# Shaping a nanobody against a streptococcal SMI1/KNR4 protein

The target is an SMI1/KNR4 family protein from Streptococcus. The site considered here combines a stretch of helix, neighbouring loops and a little strand, with a mix of aromatic, polar and charged side chains.

Target sequence: MSIITFEHSFFTYPQQIKSLISEGLVDFGAWYLMNDEQTSRRFEGLQTRYPDRRLYPFAKRDDNDDIACFDGSDNTTVHVIHDFANSGWEQKEIFPNIDAWLEYAEECNLQNESS

Starting nanobody, 122 residues: EVKLVESGGGLVQPGGSLRLSCAASGFTVSTSVNAWYRQTPGKQRDLVADIFSPSNIGYGDSVKGRFTISRDNTKNTVYLQMNSLKPEDTAVYYCTAAPNPEYFYDDYSKSWGQGTQVTVSS

Predicted structure:
Amino acid sequence: MSIITFEHSFFTYPQQIKSLISEGLVDFGAWYLMNDEQTSRRFEGLQTRYPDRRLYPFAKRDDNDDIACFDGSDNTTVHVIHDFANSGWEQKEIFPNIDAWLEYAEECNLQNESS
Amino acid sequence: EVKLVESGGGLVQPGGSLRLSCAASGFTVSTSVNAWYRQTPGKQRDLVADIFSPSNIGYGDSVKGRFTISRDNTKNTVYLQMNSLKPEDTAVYYCTAAPNPEYFYDDYSKSWGQGTQVTVSS
């Protein structure tokens, strides 16, 4: 039996993210949306490193180990974590939903363009 | 040889309870990622519950609050306690094990049982 790599989890990613990926609109300058293979590998790594959190990753920074994730406890809140930090020290920022994170990611891109 | 054997299925009335067991041999359940799936004829199998650690457990929306996944490490066994059963819970239930979290999506590293039938009949 084959398990669809990303659909093994109980989380369905928002259509906004799926649409961006399918249209190839994945480069936000500082942030980059991950494909299914990258997402699956990162999910497994996050479950190993932070076993007490259910995190569904979807984007990574180009310049560090920061990862944007949906929080599996509510399936809506977006967390930015510093991956590979010691457990309990990884949390950086919280966004109330994907729209708020997308606005932040776009703002990061505009800052990169003006520097 | 890695082997998973499900048991505990049967016929039960709506509102009843069953406990499914998944006895493992050839590996240790406490260091694996375990899950229960179910499948009805003509449909794809559905993920019902998973356990990555005692504090990281997931449930499908249709079973949340009614089903409980657990492990008994002394018996090397994974359980699915099913309460408040409904006719739509009728399916063949399969347990699975991935040997560690880093291979969770690797089909070649994942083991499947042969399944146990649960029938909820009004």

Everything said here about binding, structures and outcomes alike, is computed rather than measured. Numbering runs sequentially along each chain and follows no antibody scheme. Each candidate makes substitutions in the template, the best binder so far. The first template is the starting nanobody, which has no reliable placement on the target.

## Alanine in place of Ile57, phenylalanine in place of Tyr105

The binder's Ile57 and Tyr105 lie in the CDR2 and CDR3 loops, with no assignable contacts. Is this candidate an upgrade or a downgrade?

Prediction: Neither; a sideways move.

Trimming one side chain and removing a hydroxyl from another leaves the placement uncertain, and the template stays.

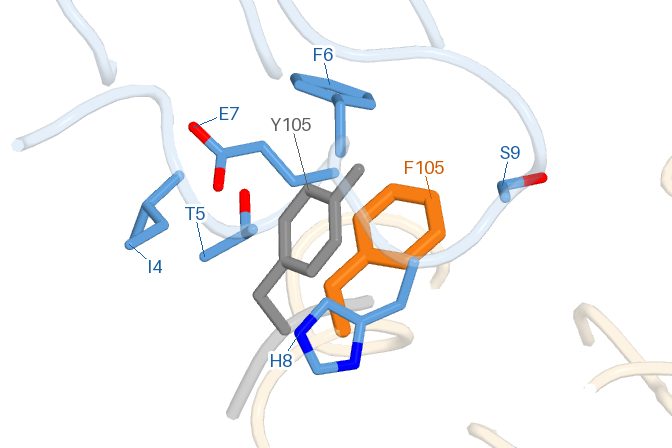
Phenylalanine in place of Tyr105 near target Phe6, Glu7 and His8, with the old binder overlaid on the new pose (old side chain gray, new orange, target blue). Each close-up shows one of several predicted models, with close polar atoms joined by dashes; only those that persist from model to model count as bonds in the text.

## Serine in place of Asp50, glutamate in place of Asp107

Neither aspartate, in CDR2 and CDR3 respectively, has a known partner. What do these substitutions do to the interaction?

Prediction: They loosen it.

One charge disappears and another gains reach, but without a dependable pose, contacts cannot explain the decline.

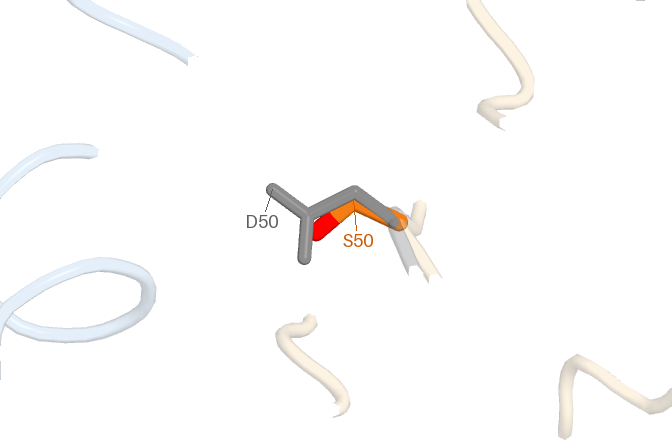
Serine in place of Asp50, with the old binder overlaid on the new pose and no target residue close enough to draw.

## Tryptophan in place of Phe52, glycine in place of Pro101

Phe52 in CDR2 and Pro101 in CDR3 also lack defined contacts. How does this candidate's affinity compare with the template's?

Prediction: It outperforms the template and replaces it.

A credible pose emerges, with Trp52 against the target's Phe43, Gln47, Arg54 and Tyr56, and Gly101 grazing target Glu44 and Gln47. The larger ring may supply an anchor while glycine frees the loop, though this pair cannot separate their effects.

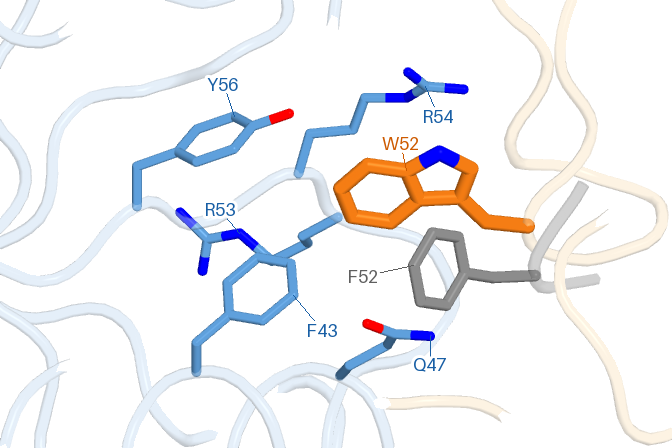
Tryptophan in place of Phe52, beside target Phe43, Gln47, Arg54 and Tyr56.

## Phenylalanine in place of Asp50, glutamate in place of Trp52

The binder's Asp50 meets target Phe10 and forms a salt bridge with target Arg54, part of the patch Trp52 covers. Upgrade or downgrade?

Prediction: A large downgrade.

The pose becomes unreliable. Losing the salt bridge and putting a charge against a partly aromatic surface could both contribute.

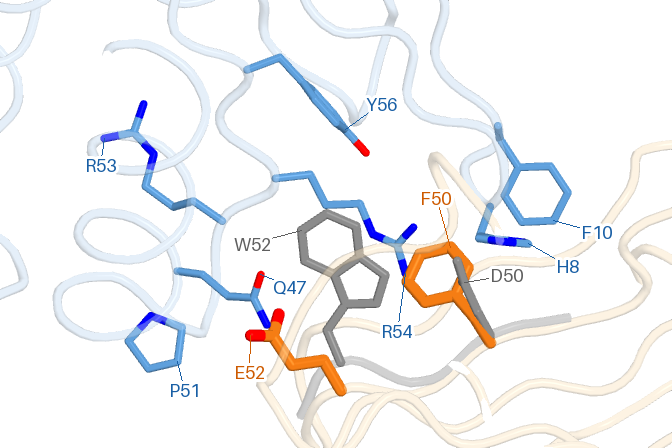
Phenylalanine in place of Asp50 and glutamate in place of Trp52, overlaid on the earlier pose near target Phe10, Gln47 and Arg54.

## Leucine in place of Asn100

Asn100 in CDR3 rests against target Gln47 and hydrogen-bonds to it. What does leucine do to the interaction?

Prediction: It tightens the interaction, and Leu100 joins the template.

Leucine gives up the hydrogen bond but keeps contact with Gln47 and reaches target Pro51. Proline's nonpolar ring probably suits a hydrocarbon neighbour, while an exposed hydrogen bond, competing with water, may be worth little.

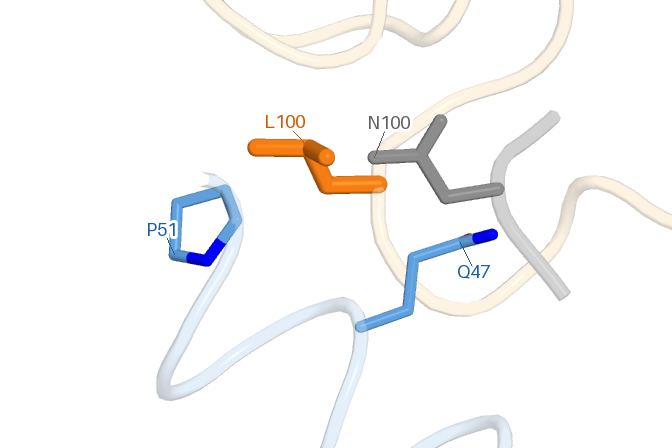
Leucine in place of Asn100, beside target Gln47 and Pro51.

## Arginine in place of Ser55, phenylalanine in place of Tyr105

Ser55 in CDR2 hydrogen-bonds to target Asp52, and Tyr105 skims target Glu7. How does the candidate compare in affinity?

Prediction: It matches the template closely and is not kept.

Arg55 makes a salt bridge with target Asp52, and Phe105 meets target Ser40. These contacts may simply be worth about as much as those they replace.

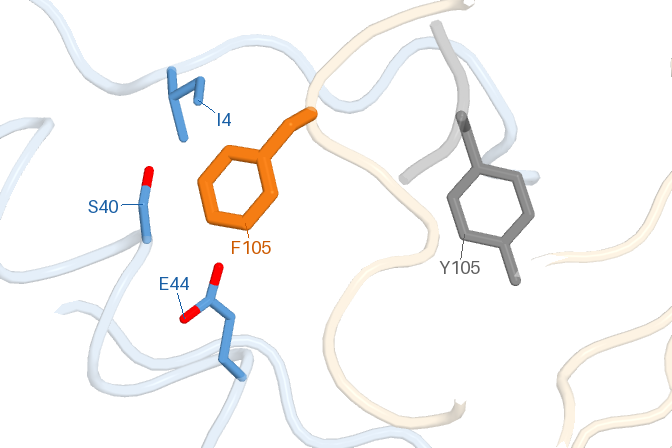
Phenylalanine in place of Tyr105 near target Ile4, Ser40 and Glu44, with the old binder overlaid on the new pose.

## Tyrosine in place of Trp52

The binder's Trp52 now lies against target Phe43, Gln47 and Arg54. Is a different aromatic an upgrade or a downgrade?

Prediction: A steep downgrade.

The pose shifts. Tyr52 hydrogen-bonds to target Glu44 but loses Phe43, and target Gln47 trades its hydrogen bond with the binder's Gly101 backbone for one with binder Asn56. New polar contacts apparently cannot replace the fit of tryptophan's double ring.

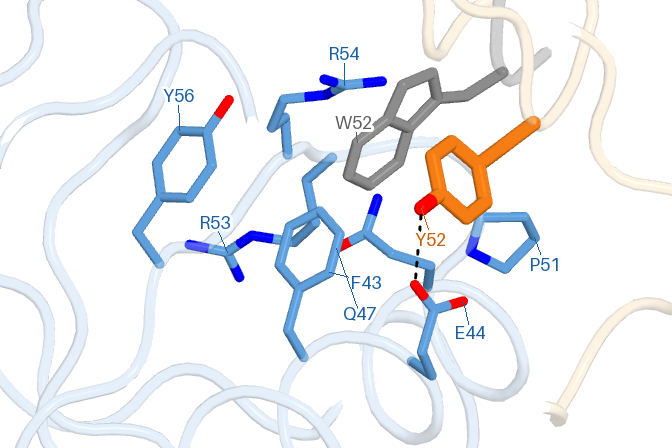
Tyrosine in place of Trp52, among target Phe43, Glu44, Gln47 and Arg54.

## Arginine in place of Ser55, alanine in place of Ile57

In CDR2, Ser55 hydrogen-bonds to target Asp52, while Ile57 only brushes target Arg54. What happens to the interaction?

Prediction: It tightens, and both substitutions enter the template.

Arg55 lies along target Asp52 in a salt bridge, and Ala57 still brushes Arg54. Each substitution made no clear difference when paired with Phe105 earlier. Perhaps a smaller neighbour helps the arginine settle, but neither can take the credit alone.

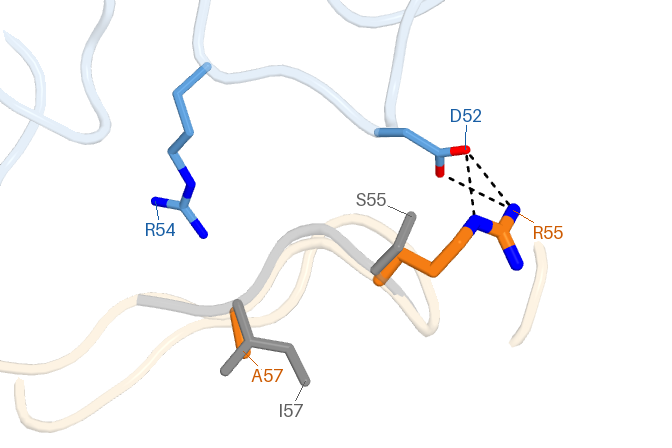
Arginine in place of Ser55 and alanine in place of Ile57, with target Asp52 and Arg54.

## Tyrosine in place of Asn56, leucine in place of Tyr103

Asn56 in CDR2 nestles against target Asp52 and Arg54, hydrogen-bonding to Arg54 and the target backbone at Pro51 and Arg53. Tyr103 in CDR3 grazes target His8, Phe43 and Gln47. How does affinity compare?

Prediction: It falls far short of the template.

No trustworthy pose remains. A bulky ring is unlikely to reproduce asparagine's compact hydrogen-bond network, although Leu103 may share the blame.

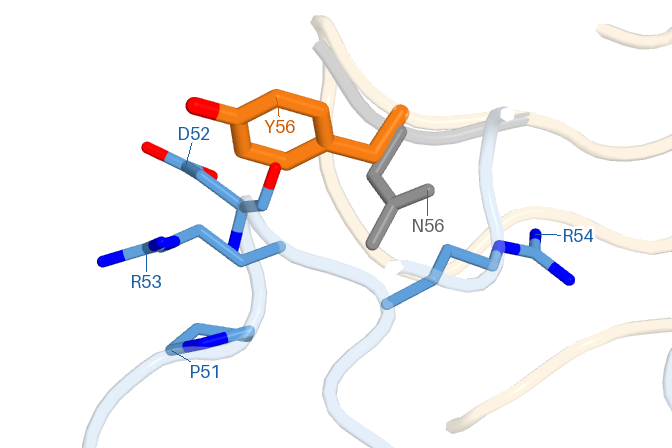
Tyrosine in place of Asn56, overlaid on the earlier pose beside target Pro51 through Arg54.

## Proline in place of Leu100, glutamate in place of Gly101

Leu100 leans on target Gln47 and Pro51, and the binder's Gly101 backbone hydrogen-bonds to that same glutamine. Upgrade or downgrade?

Prediction: A severe downgrade.

The binder has no clear placement. Both substitutions restrict the backbone, which may keep CDR3 from fitting against the helix.

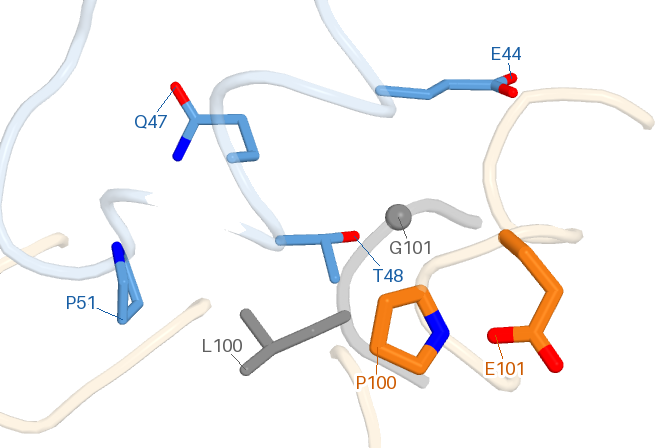
Proline in place of Leu100 and glutamate in place of Gly101, near target Glu44, Gln47 and Pro51.

## Phenylalanine in place of Trp52

This restores the starting residue where tryptophan covers target Phe43, Gln47 and Arg54. What does it do to the interaction?

Prediction: It loosens the interaction greatly.

Phe52 keeps those partners, but Leu100 loses target Pro51 while gaining Glu44, and Gly101 loses its bond to target Gln47. New hydrogen bonds from binder Tyr37 and Ser53 to the target backbone do not compensate. Tryptophan itself therefore matters, perhaps by holding the binder where CDR3 fits.

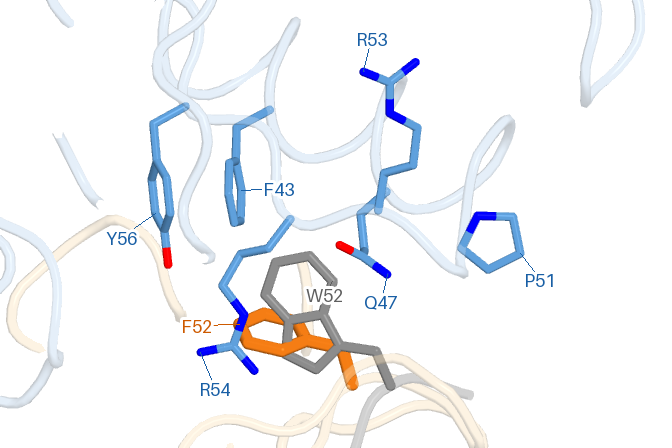
Phenylalanine in place of Trp52, beside target Phe43, Gln47 and Arg54.

## Aspartate in place of Ser53, glutamate in place of Tyr105

Ser53 in CDR2 touches target Pro51 and hydrogen-bonds to target Asp52, while Tyr105 rests on target Ser9. How does this candidate's affinity compare?

Prediction: It falls well below the template, a large loss.

Asp53 keeps Pro51 but loses the hydrogen bond, Glu105 finds no steady partner, and a shifted pose pulls binder Leu100 off its contacts. Repulsion between Asp53 and target Asp52 is one plausible cause.

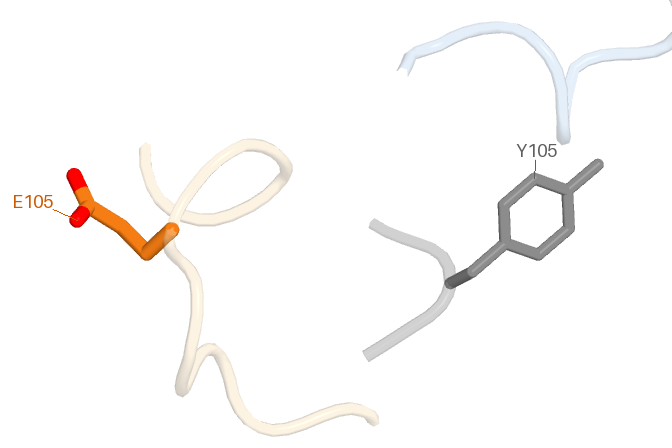
Glutamate in place of Tyr105, with the old binder overlaid on the new pose and no target residue within drawing range.

## Isoleucine in place of Tyr59

Tyr59 in CDR2 makes only glancing contact with target Phe10. Is isoleucine an upgrade or a downgrade?

Prediction: Neither, so the template stands.

Ile59 touches Phe10 just as lightly, suggesting that this position contributes little.

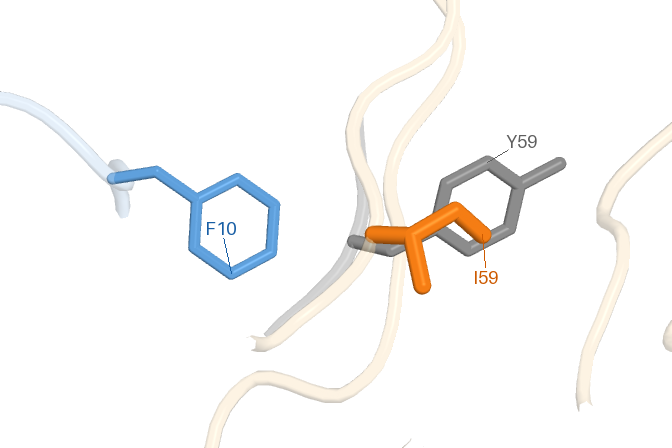
Isoleucine in place of Tyr59, near target Phe10.

## Tyrosine in place of Gly58

Gly58 in CDR2 is just within reach of target Phe10 and Arg54. What does adding a ring do to the interaction?

Prediction: It loosens the interaction.

Tyr58 presses against target Phe10, Arg54, Gly72 and Ser73 and hydrogen-bonds to the Ser73 backbone, but binder Arg55 loses its close packing with target Asp52. The added bulk may disturb the seating of CDR2.

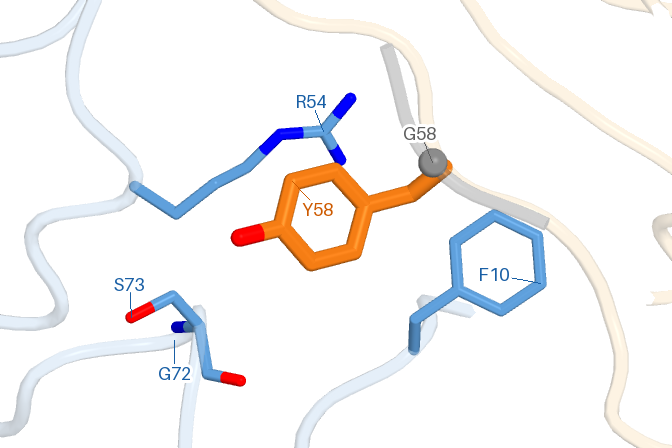
Tyrosine in place of Gly58, with target Phe10, Arg54, Gly72 and Ser73.

## Isoleucine in place of Gly58, lysine in place of Gly101

Gly58 skims target Phe10 and Arg54, and Gly101 makes its backbone hydrogen bond to target Gln47. How does affinity compare?

Prediction: It trails the template by a wide margin.

Ile58 contacts target Phe10, Arg54 and Ser73, but the binder moves. Lys101 merely grazes target Glu44, and Leu100 leaves target Gln47 and Pro51. One or both positions probably need glycine's small size or flexibility.

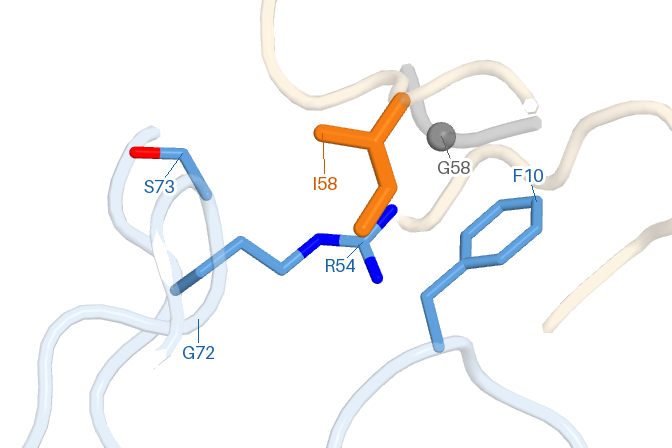
Isoleucine in place of Gly58, near target Phe10, Arg54 and Ser73.

## Phenylalanine in place of Ser53, asparagine in place of Gly101

Ser53 engages target Pro51 and Asp52, and Gly101 bonds to target Gln47. Upgrade or downgrade?

Prediction: A major downgrade.

In an altered pose, Phe53 only brushes target Gln47, and Asn101 target Glu44. Binder Trp52 and Phe104 gain aromatic contacts, but packing against target Pro51 and Asp52 is lost. The larger side chains may not fit where the loops approach the target closely.

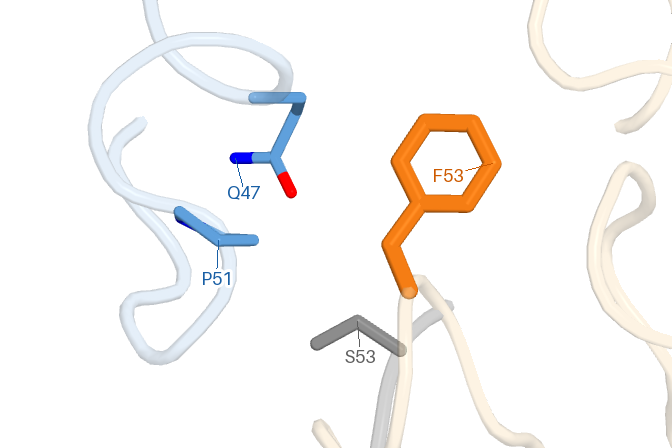
Phenylalanine in place of Ser53 near target Gln47 and Pro51, with the old binder overlaid on the new pose.

## Serine in place of Trp52, leucine in place of Ser53

Trp52 covers target Phe43, Gln47 and Arg54, while Ser53 meets target Pro51 and Asp52. What happens to the interaction?

Prediction: It loosens sharply.

The placement becomes uncertain, plausibly because serine cannot cover the same surface and leucine's side chain cannot hydrogen-bond.

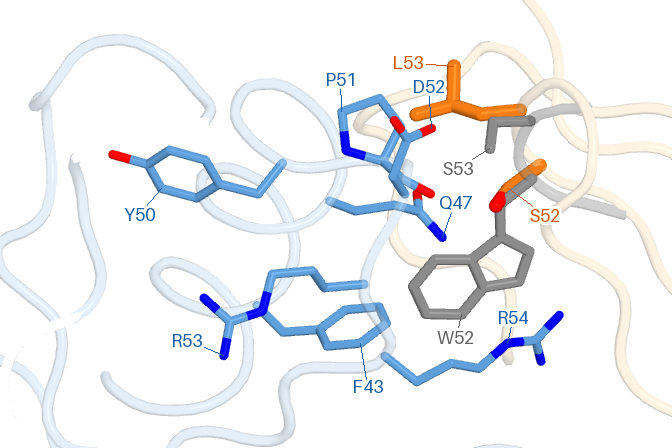
Serine in place of Trp52 and leucine in place of Ser53, overlaid on the earlier pose near target Phe43, Gln47, Pro51 and Asp52.

## What this target wants from a binder

The best design carries Trp52, Arg55, Ala57, Leu100 and Gly101. It is predicted to bind far better than the start, with moderate confidence in the modelled interface.

Final sequence: EVKLVESGGGLVQPGGSLRLSCAASGFTVSTSVNAWYRQTPGKQRDLVADIWSPRNAGYGDSVKGRFTISRDNTKNTVYLQMNSLKPEDTAVYYCTAAPLGEYFYDDYSKSWGQGTQVTVSS

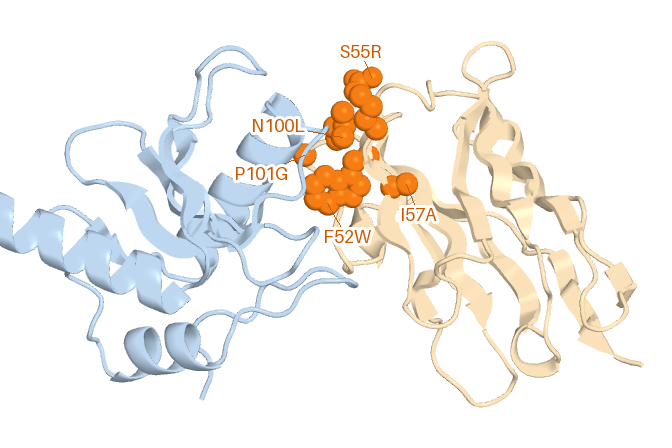
The final complex, with the target pale blue, the binder pale orange and side chains that differ from the start as orange spheres.

The predictions favor tryptophan at binder position 52, spanning target Phe43, Gln47 and Arg54; even phenylalanine and tyrosine fare much worse. Around it, they favor a polar CDR2. Asp50 pairs with target Arg54, Ser53 and Arg55 engage target Asp52, and Asn56 hydrogen-bonds to the target backbone. Support for these residues, and for Ala57, comes from paired substitutions and is less certain.

In CDR3, they favor nonpolar Leu100 against target Pro51 and Gly101 with its backbone bonded to target Gln47, though that glycine is never changed alone. Further out, framework Leu47 meets target Ser9 and Phe10, binder Phe104 meets target Glu44, and binder Tyr105 meets target Ser9.

The predictions argue against bulk at binder position 58 and, more tentatively, against large or acidic residues at 53 or any side chain at 101. Extra contacts tend not to help when they cost the binder its fit around target Gln47, Pro51 and Asp52.